The target is a DUF4325 domain-containing protein from an uncultured Bacteroides species.

Target sequence: MKTIRLTQAHRGPNSTMFTGRKQGYQVREELKLNQCDKDREEYEISVPEGTTSFNPSFFLGLFYESICNLGGIDNFHEKYKITFEDEDPEVIKCLKEDIADNERQAVIEYNNRK

Starting minibinder: QSAIERARIQFQRLLYEFRDLAERNEEARRFLESIVNDFRRLVAEILDDDDDDDDDDDDDENEIELFRFIRQARIMFRRYQ

Folding the sequences together gives this model.
């Protein structure tokens, strides 16, 4: 399993949150996730320390196309594991709630793509 | 939007709650400045999306997103105390 680290630069200067669908698309391109989607590897995606939120817009920009390429949320979970570098359990809990909500929104969009 | 208005009130309370800490601790001050910038950015993105859609469900999701940010910011202030 290979690790892809999200960084402060991916949040932008003086930012504590991941937000913006266009920004998510840009990071997707920088990380070459279209190529990752097609290979035989599994990936850990690490969320950096100090992140206050991981917003639906950014999640969709980063990962919606992967969910489509992989054929649904279950296959996405087999391919990508999202992890958190923050040490505070309450921060980790909040970020896990963010990811779960983001995935529900992605599933809604995926089901409506027809 | 009423969700944005409620969130602004709660965010101002958060800033007031940690004002003295931010005056004493430079890292807390920098964090406070960052979350002010982020909150403004989040509100701006919510207002930009409203140009395209009138869905009432969006107000509930916007409120959840705004207050989740505020809650996490409050938790993170603890590391500077």
């Amino acid at each position: 399993m290979k690790t892809i680290r999200l960084t402060q630069a991916h949040r932008g200067p003086n930012s504590t949150m991941f937000t913006g669908r266009k920004q998510g698309y840009q990071v997707r391109e920088e990380l070459k996730l279209n190529q990752c989607d097609k290979d035989r590897e599994e990936y850990e995606i690490s969320v950096p320390e100090g992140t206050t939120s991981f917003n639906p817009s950014f999640f969709l920009g980063l990962f919606y196309e992967s969910i489509c390429n992989l054929g649904g949320i279950d296959n996405f979970h087999e391919k990508y594991k999202i992890t958190f570098e923050d040490e505070d359990p309450e921060v980790i809990k909040c970020l896990k709630e963010d990811i779960a909500d983001n995935e529900r929104q992605a599933v809604i969009e995926y089901n409506n793509r027809k | 939007q009423s969700a944005i208005e409620r969130a602004r009130i709660q965010f101002q309370r958060l800033l007031y709650e940690f004002r003295d800490l931010a005056e004493r601790n430079e890292e807390a001050r920098r964090f406070l400045e960052s979350i002010v910038n982020d909150f403004r950015r989040l509100v701006a993105e919510i207002l930009d999306d409203d140009d395209d859609d009138d869905d009432d469900d969006d107000d509930d999701e916007n409120e959840i997103e705004l207050f989740r940010f505020i809650r996490q910011a409050r938790i993170m202030f603890r590391r500077y105390q």

All structures here are models, and computation, not experiment, decides whether a mutation strengthens, weakens or maintains binding.

## Trial 1: Arg74

Alanine in place of the binder's Arg74 is predicted to be tolerated, with about the same result as the starting design. Neither side chain at this helix 3 position keeps a steady contact with the target, so there seems little to lose. The starting design remains the best design so far.

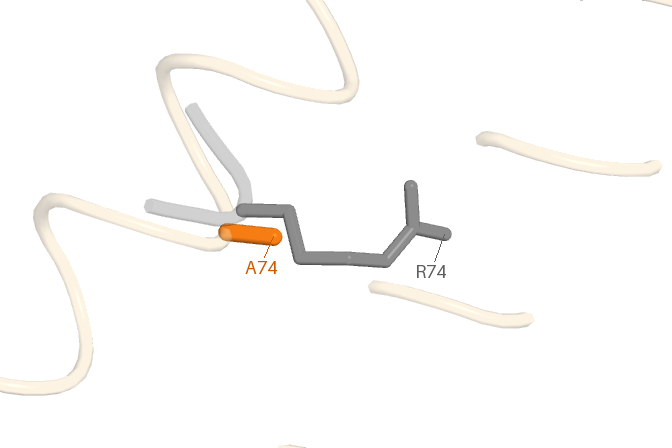
Alanine in place of Arg74, with no target residue near enough to draw; close-ups show the old side chain in gray, the new in orange and target residues in blue. Only one of the repeated predictions is pictured each time, with dashes for its possible hydrogen bonds; the discussion ignores those that don't recur across predictions.

## Trial 2: Ser34, Ile35 and Gln72

Histidine in place of Ser34, asparagine in place of Ile35 and threonine in place of Gln72 give a poorer predicted binder, which is dropped. Gln72 hydrogen-bonds to the backbone of target Thr51 and Thr52 and packs against Thr52, Val91 and Cys94, whereas threonine reaches only Thr52. In helix 2, His34 settles against target Asn14, but Asn35 makes no lasting contact and binder Phe31 loses target Thr16 and Thr52. Reduced packing may outweigh the salt bridges gained elsewhere.

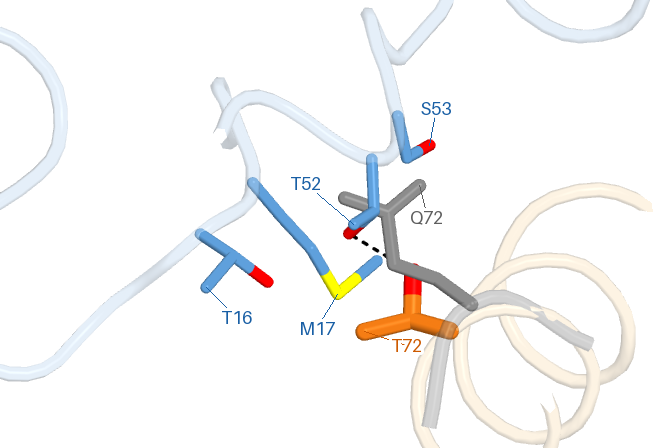
Threonine in place of Gln72, with the old binder laid onto the new pose, near target Thr16, Met17, Thr52 and Ser53.

## Trial 3: Met76 and Arg79

Glutamate in place of Met76, with lysine in place of Arg79, is predicted to be severely damaging and is discarded. The variant has no reliable bound model. Met76 had rested on the target's Gly50–Thr52 loop, while Arg79 formed a salt bridge with target Glu49. A negative charge may fit poorly in a packing site near acidic residues, though the two mutations are not separated.

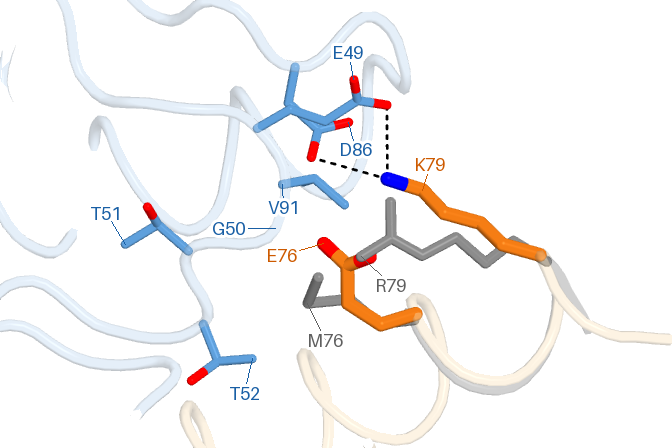
Glutamate in place of Met76 and lysine in place of Arg79, near target Glu49, Gly50, Thr51, Thr52, Asp86 and Val91.

## Trial 4: Glu61, Glu65 and Arg71

With alanine in place of Glu61, serine in place of Glu65 and isoleucine in place of Arg71, the design is superior by the score and becomes the best design so far. Position 61 loses a faint contact with target Gln105, and position 65 a hydrogen bond to Asn55. Ile71 gives up the salt bridge to target Glu97 and only grazes Cys94. However, binder Arg68 takes over Glu97 and packs against Cys94, and binder Glu45 gains a hydrogen bond to target Ser57. These rearrangements may account for the gain.

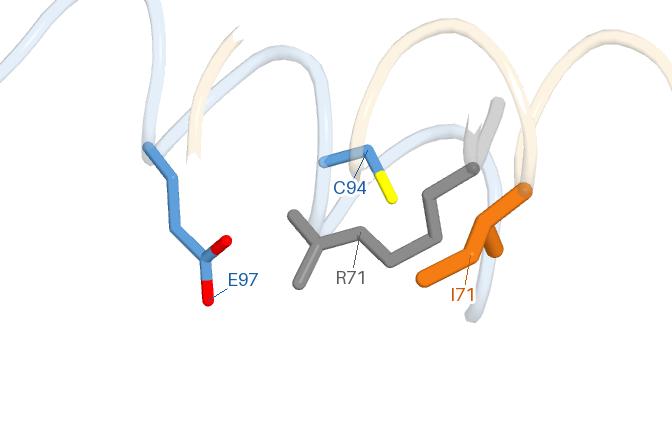
Isoleucine in place of Arg71, beside target Cys94 and Glu97.

## Trial 5: Phe31, Asp38 and Arg79

Threonine in place of Phe31, serine in place of Asp38 and asparagine in place of Arg79 make a far poorer predicted binder, and none is kept. No convincing complex emerges. Phe31 had covered target Thr16 and Thr52, Asp38 had hydrogen-bonded to Ser15 and Thr16, and Arg79 had by now paired with Asp86. Smaller, neutral side chains probably cannot maintain all three attachments.

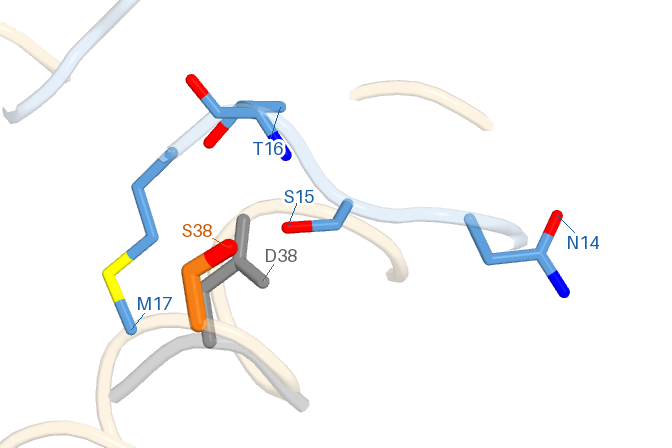
Serine in place of Asp38, laid onto the earlier design's pose, near target Asn14, Ser15, Thr16 and Met17.

## Trial 6: Tyr80

Leucine in place of Tyr80 is predicted to be advantageous and is carried forward. Neither residue steadily touches the target, so the benefit is presumably indirect, perhaps from leucine's liking for helices. Binder Arg41 gains packing against target Met17 and Arg68 against Asp98, while Met76 slips off Thr51 and Thr52.

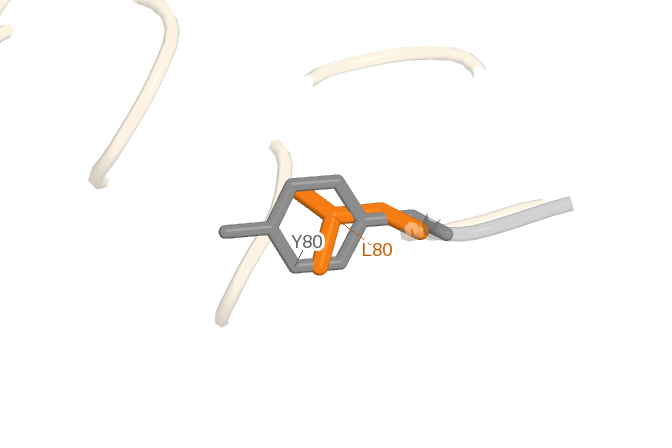
Leucine in place of Tyr80, with no target residue near enough to draw.

## Trial 7: Asn37 and Asn62

Arginine in place of Asn37, together with serine in place of Asn62, yields a better predicted binder, now the best design so far. Asn37 had no regular partner, but the longer arginine reaches from helix 2 to hydrogen-bond with the backbone of target Asn14. Position 62 loses its hydrogen bond to target Gln105, and binder Ile75 adds packing against Asp88. Neither mutation can be credited alone.

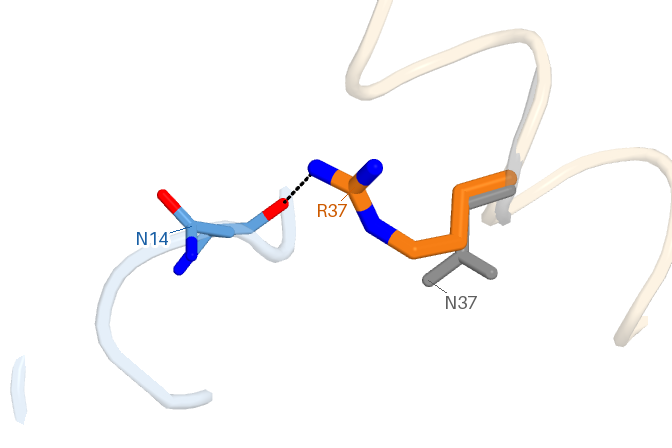
Arginine in place of Asn37, beside target Asn14.

## Trial 8: Asp38 and Arg68

The variant with isoleucine in place of Asp38 and glutamate in place of Arg68 is far inferior by the score and is set aside. Its placement on the target is uncertain. Isoleucine cannot reproduce the side-chain hydrogen bonds of Asp38 to target Ser15 and Thr16. Arg68 had formed salt bridges with target Glu97, Asp98 and Asp101, a cluster likely to repel glutamate. Either mutation could be enough.

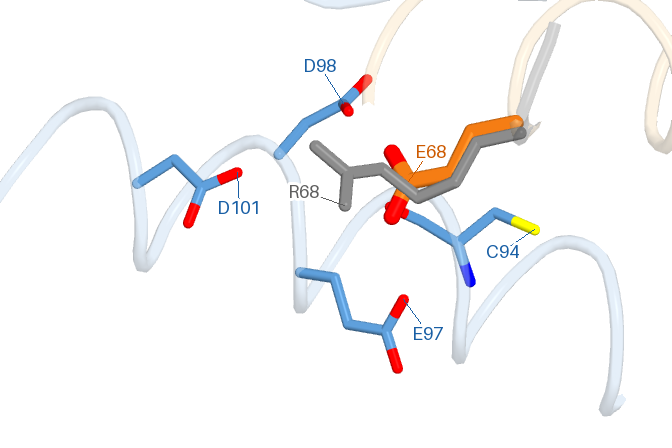
Glutamate in place of Arg68, laid onto the earlier design's pose, near target Cys94, Glu97, Asp98 and Asp101.

## Trial 9: Arg41 and Gln72

Threonine in place of Arg41 and valine in place of Gln72 produce a better predicted binder, and both are retained. Thr41 keeps the packing against target Met17 but loses Thr19. Val72 gives up a hydrogen bond to the backbone of target Thr52 and contact with Leu95, yet still packs against Thr52, Val91 and Cys94. Binder Phe31 also regains Thr52. Valine resembles the threonine of trial 2 in shape but lacks its hydroxyl, so this largely nonpolar patch may prefer a hydrophobic partner, although both trials include other mutations.

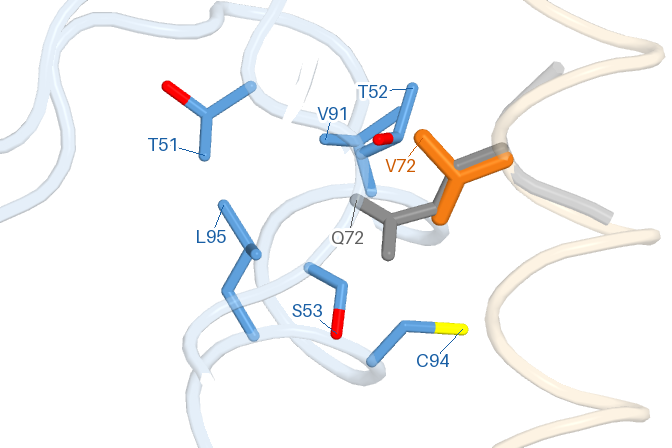
Valine in place of Gln72, near target Thr51, Thr52, Ser53, Val91, Cys94 and Leu95.

## Trial 10: Ser34 and Met76

Alanine in place of Ser34 and phenylalanine in place of Met76 are predicted to be tolerated, without displacing the best design so far. Ala34 loses serine's hydrogen bond to the backbone of target Asn14. Met76 touches target Gly50 and Val91, and the broader ring adds Thr51 and Thr52. The effects may cancel, or both may be small.

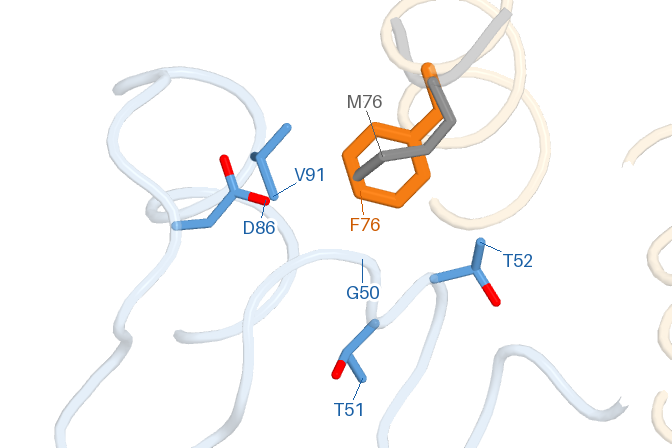
Phenylalanine in place of Met76, near target Gly50, Thr51, Thr52, Asp86 and Val91.

## Trial 11: Asp58 and Met76

With tyrosine in place of Asp58 and phenylalanine in place of Met76, the design is about level by the score, so neither is adopted. Position 58 has no steady target contact before or after. Phe76 again spreads over the target's Gly50–Thr52 loop, this time with Ser34 intact, suggesting that the extra packing is worth little.

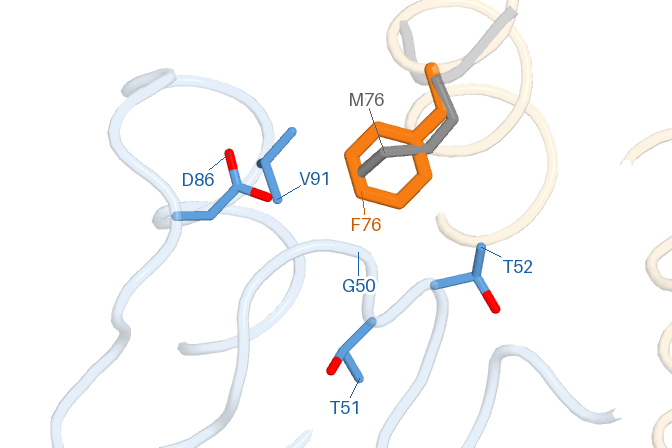
Phenylalanine in place of Met76, beside the target's Gly50–Thr52 loop, Asp86 and Val91.

## Trial 12: Asp51

Alanine in place of the binder's Asp51 gives a comparable predicted binder and is not kept. Neither residue at this helix 2 position engages the target consistently, which probably explains why the charge is dispensable.

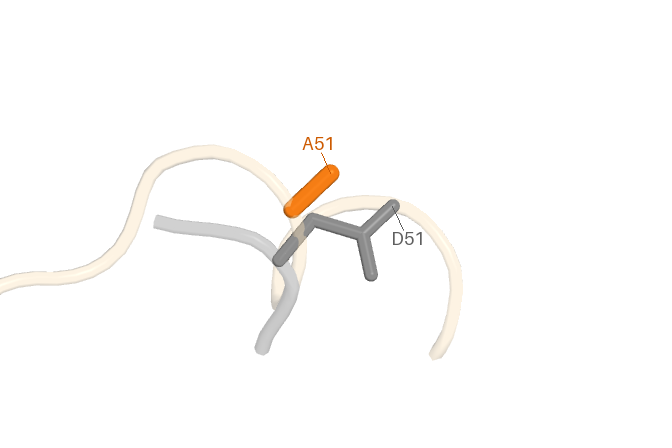
Alanine in place of binder Asp51, with no target residue near enough to draw.

## Trial 13: Glu27, Met76 and Arg79

Alanine in place of Glu27, phenylalanine in place of Met76 and lysine in place of Arg79 are predicted to be tolerated, leaving the best design so far unchanged. Position 27 stays out of contact, and Phe76 extends its packing to target Asp86. Lys79 only brushes Asp86, losing arginine's salt bridges to it and to Glu49. Since lysine is acceptable here, Glu76 becomes the likelier cause of the damage in trial 3.

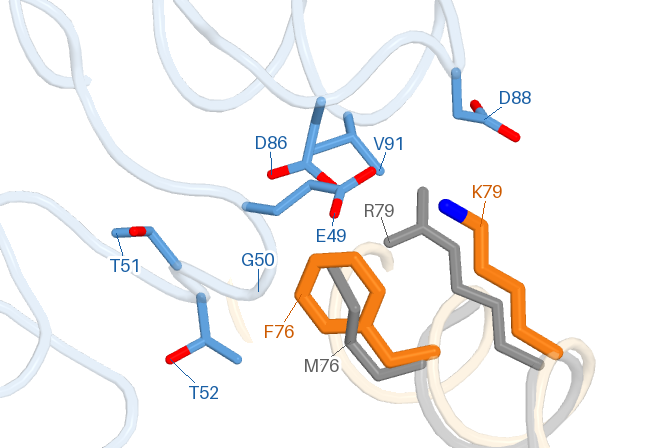
Phenylalanine in place of Met76 and lysine in place of Arg79, near target Glu49, the Gly50–Thr52 loop, Asp86, Asp88 and Val91.

## Trial 14: Glu5 and Leu47

Aspartate in place of Glu5 and glutamine in place of Leu47 leave the design essentially equal by the score, and are not adopted. These positions, in helices 1 and 2, hold no steady target contact with either old or new side chains.

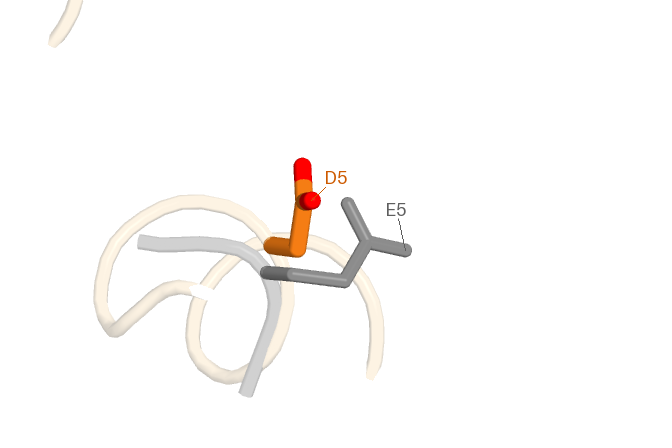
Aspartate in place of Glu5, with no target residue near enough to draw.

## Trial 15: Ala3, Asp58 and Met76

Leucine in place of Ala3, tyrosine in place of Asp58 and phenylalanine in place of Met76 make a similar predicted binder, so the best design so far stands. Leu3 stays off the interface. Tyr58 now packs against target Ile108 and Phe76 makes its wider contacts, while binder Arg68 loses packing against Asp98. Again, touching more of the target brings no clear gain.

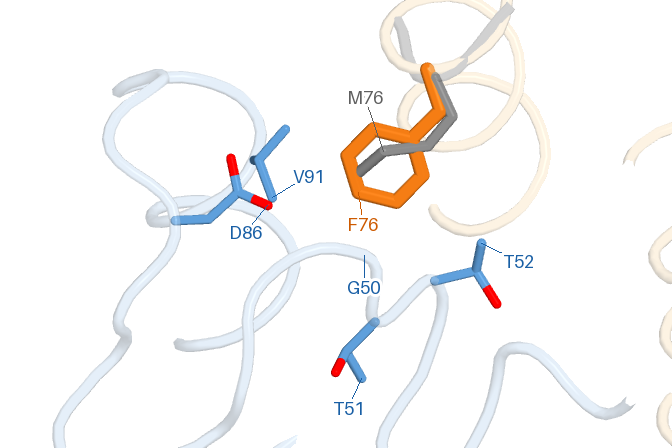
Phenylalanine in place of Met76, with target Gly50, Thr51, Thr52, Asp86 and Val91.

## Trial 16: Arg37 and Met76

Serine in place of Arg37, with isoleucine in place of Met76, is predicted to be tolerated but is not carried forward. Ser37 loses the hydrogen bond to target Asn14, and Ile76 keeps Gly50 but not Val91. Both contacts appear optional, which cautions against attributing the gain in trial 7 to that hydrogen bond.

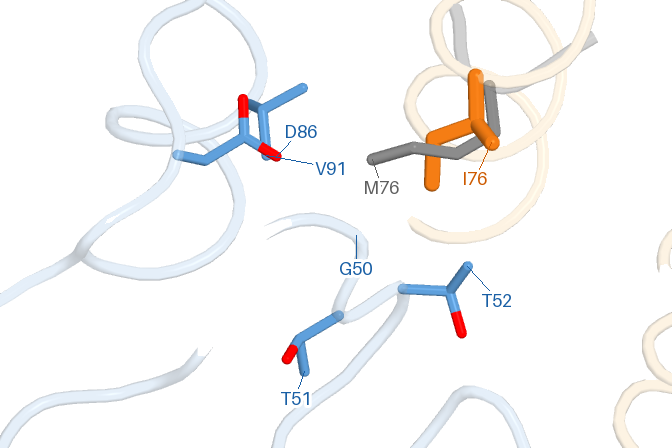
Isoleucine in place of Met76, near target Gly50, Thr51, Thr52, Asp86 and Val91.

## Trial 17: Asp38 and Glu45

Proline in place of Asp38 and lysine in place of Glu45 are predicted to be highly damaging and are rejected. The binder finds no dependable position on the target. Proline removes the carboxylate that bonds to target Ser15 and Thr16, and may also distort helix 2. Glu45 had accepted hydrogen bonds from target Thr19 and Asn55, a role lysine's side chain cannot fill.

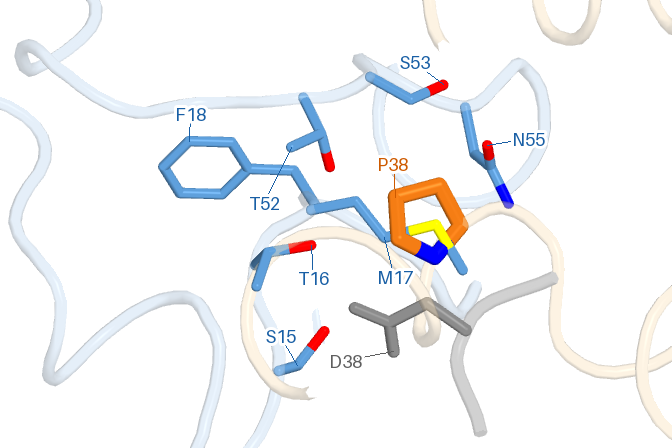
Proline in place of Asp38, laid onto the earlier design's pose, near target Ser15, Thr16, Met17, Phe18, Thr52, Ser53 and Asn55.

## Trial 18: Asp38 and Met76

Leucine in place of Asp38 and histidine in place of Met76 give a much poorer predicted binder, also discarded. There is no trustworthy bound model. Leucine roughly matches aspartate's shape but cannot take over its hydrogen bonds to target Ser15 and Thr16. Histidine may also be too polar for Met76's site against target Gly50 and Val91.

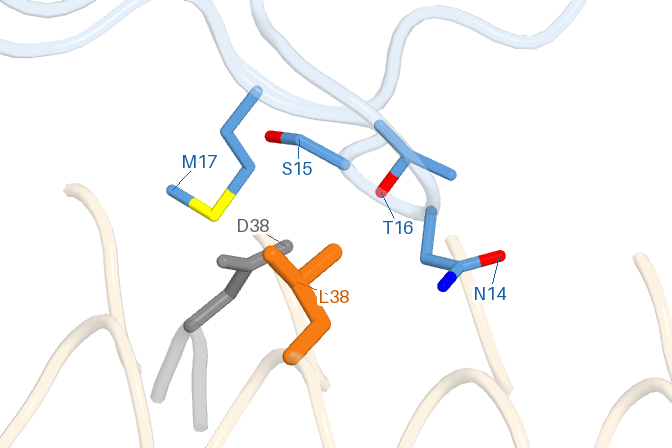
Leucine in place of Asp38, near target Asn14, Ser15, Thr16 and Met17.

## What the target wants

The overall best design comes from trial 9 and combines the mutations of trials 4, 6, 7 and 9. It is a far better predicted binder than the starting design, with a confidently modelled interface.

Final sequence: QSAIERARIQFQRLLYEFRDLAERNEEARRFLESIVRDFRTLVAEILDDDDDDDDDDDDDASEISLFRFIIVARIMFRRLQ

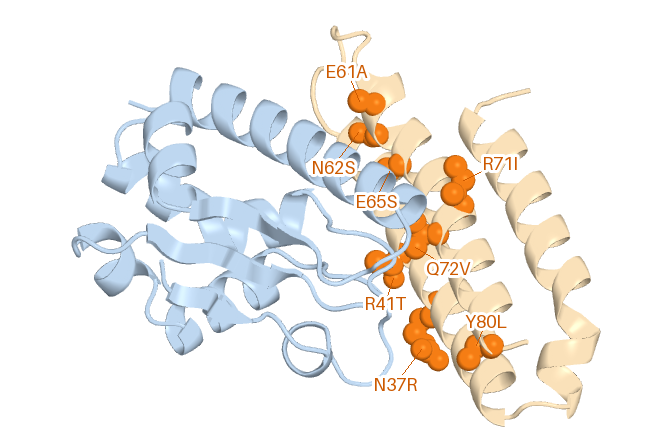
The final complex, with the target in pale blue, the binder in pale orange and side chains that differ from the start as orange spheres.

On binder helix 2, the predictions favor keeping Asp38 to hydrogen-bond with the target's Ser15 and Thr16. Every variant replacing it is far inferior by the score, though each carries other mutations. Around it, Phe31 covers target Thr16 and Thr52, Thr41 and Leu42 pack against Met17, and Glu45 accepts hydrogen bonds from Thr19 and Asn55.

On helix 3, they favor Arg68 facing target Glu97, Asp98 and Asp101, followed by hydrophobic Phe69, Ile71, Val72 and Ile75 over the surface around target Thr52, Glu90, Val91 and Cys94. Position 76 accepts methionine, phenylalanine or isoleucine, and position 79 accepts arginine or lysine near target Asp86.

The predictions argue against losing the carboxylate at 38, reversing the charge at 45 or 68, or placing threonine at 72 or a polar residue at 76, although none of these was tested alone.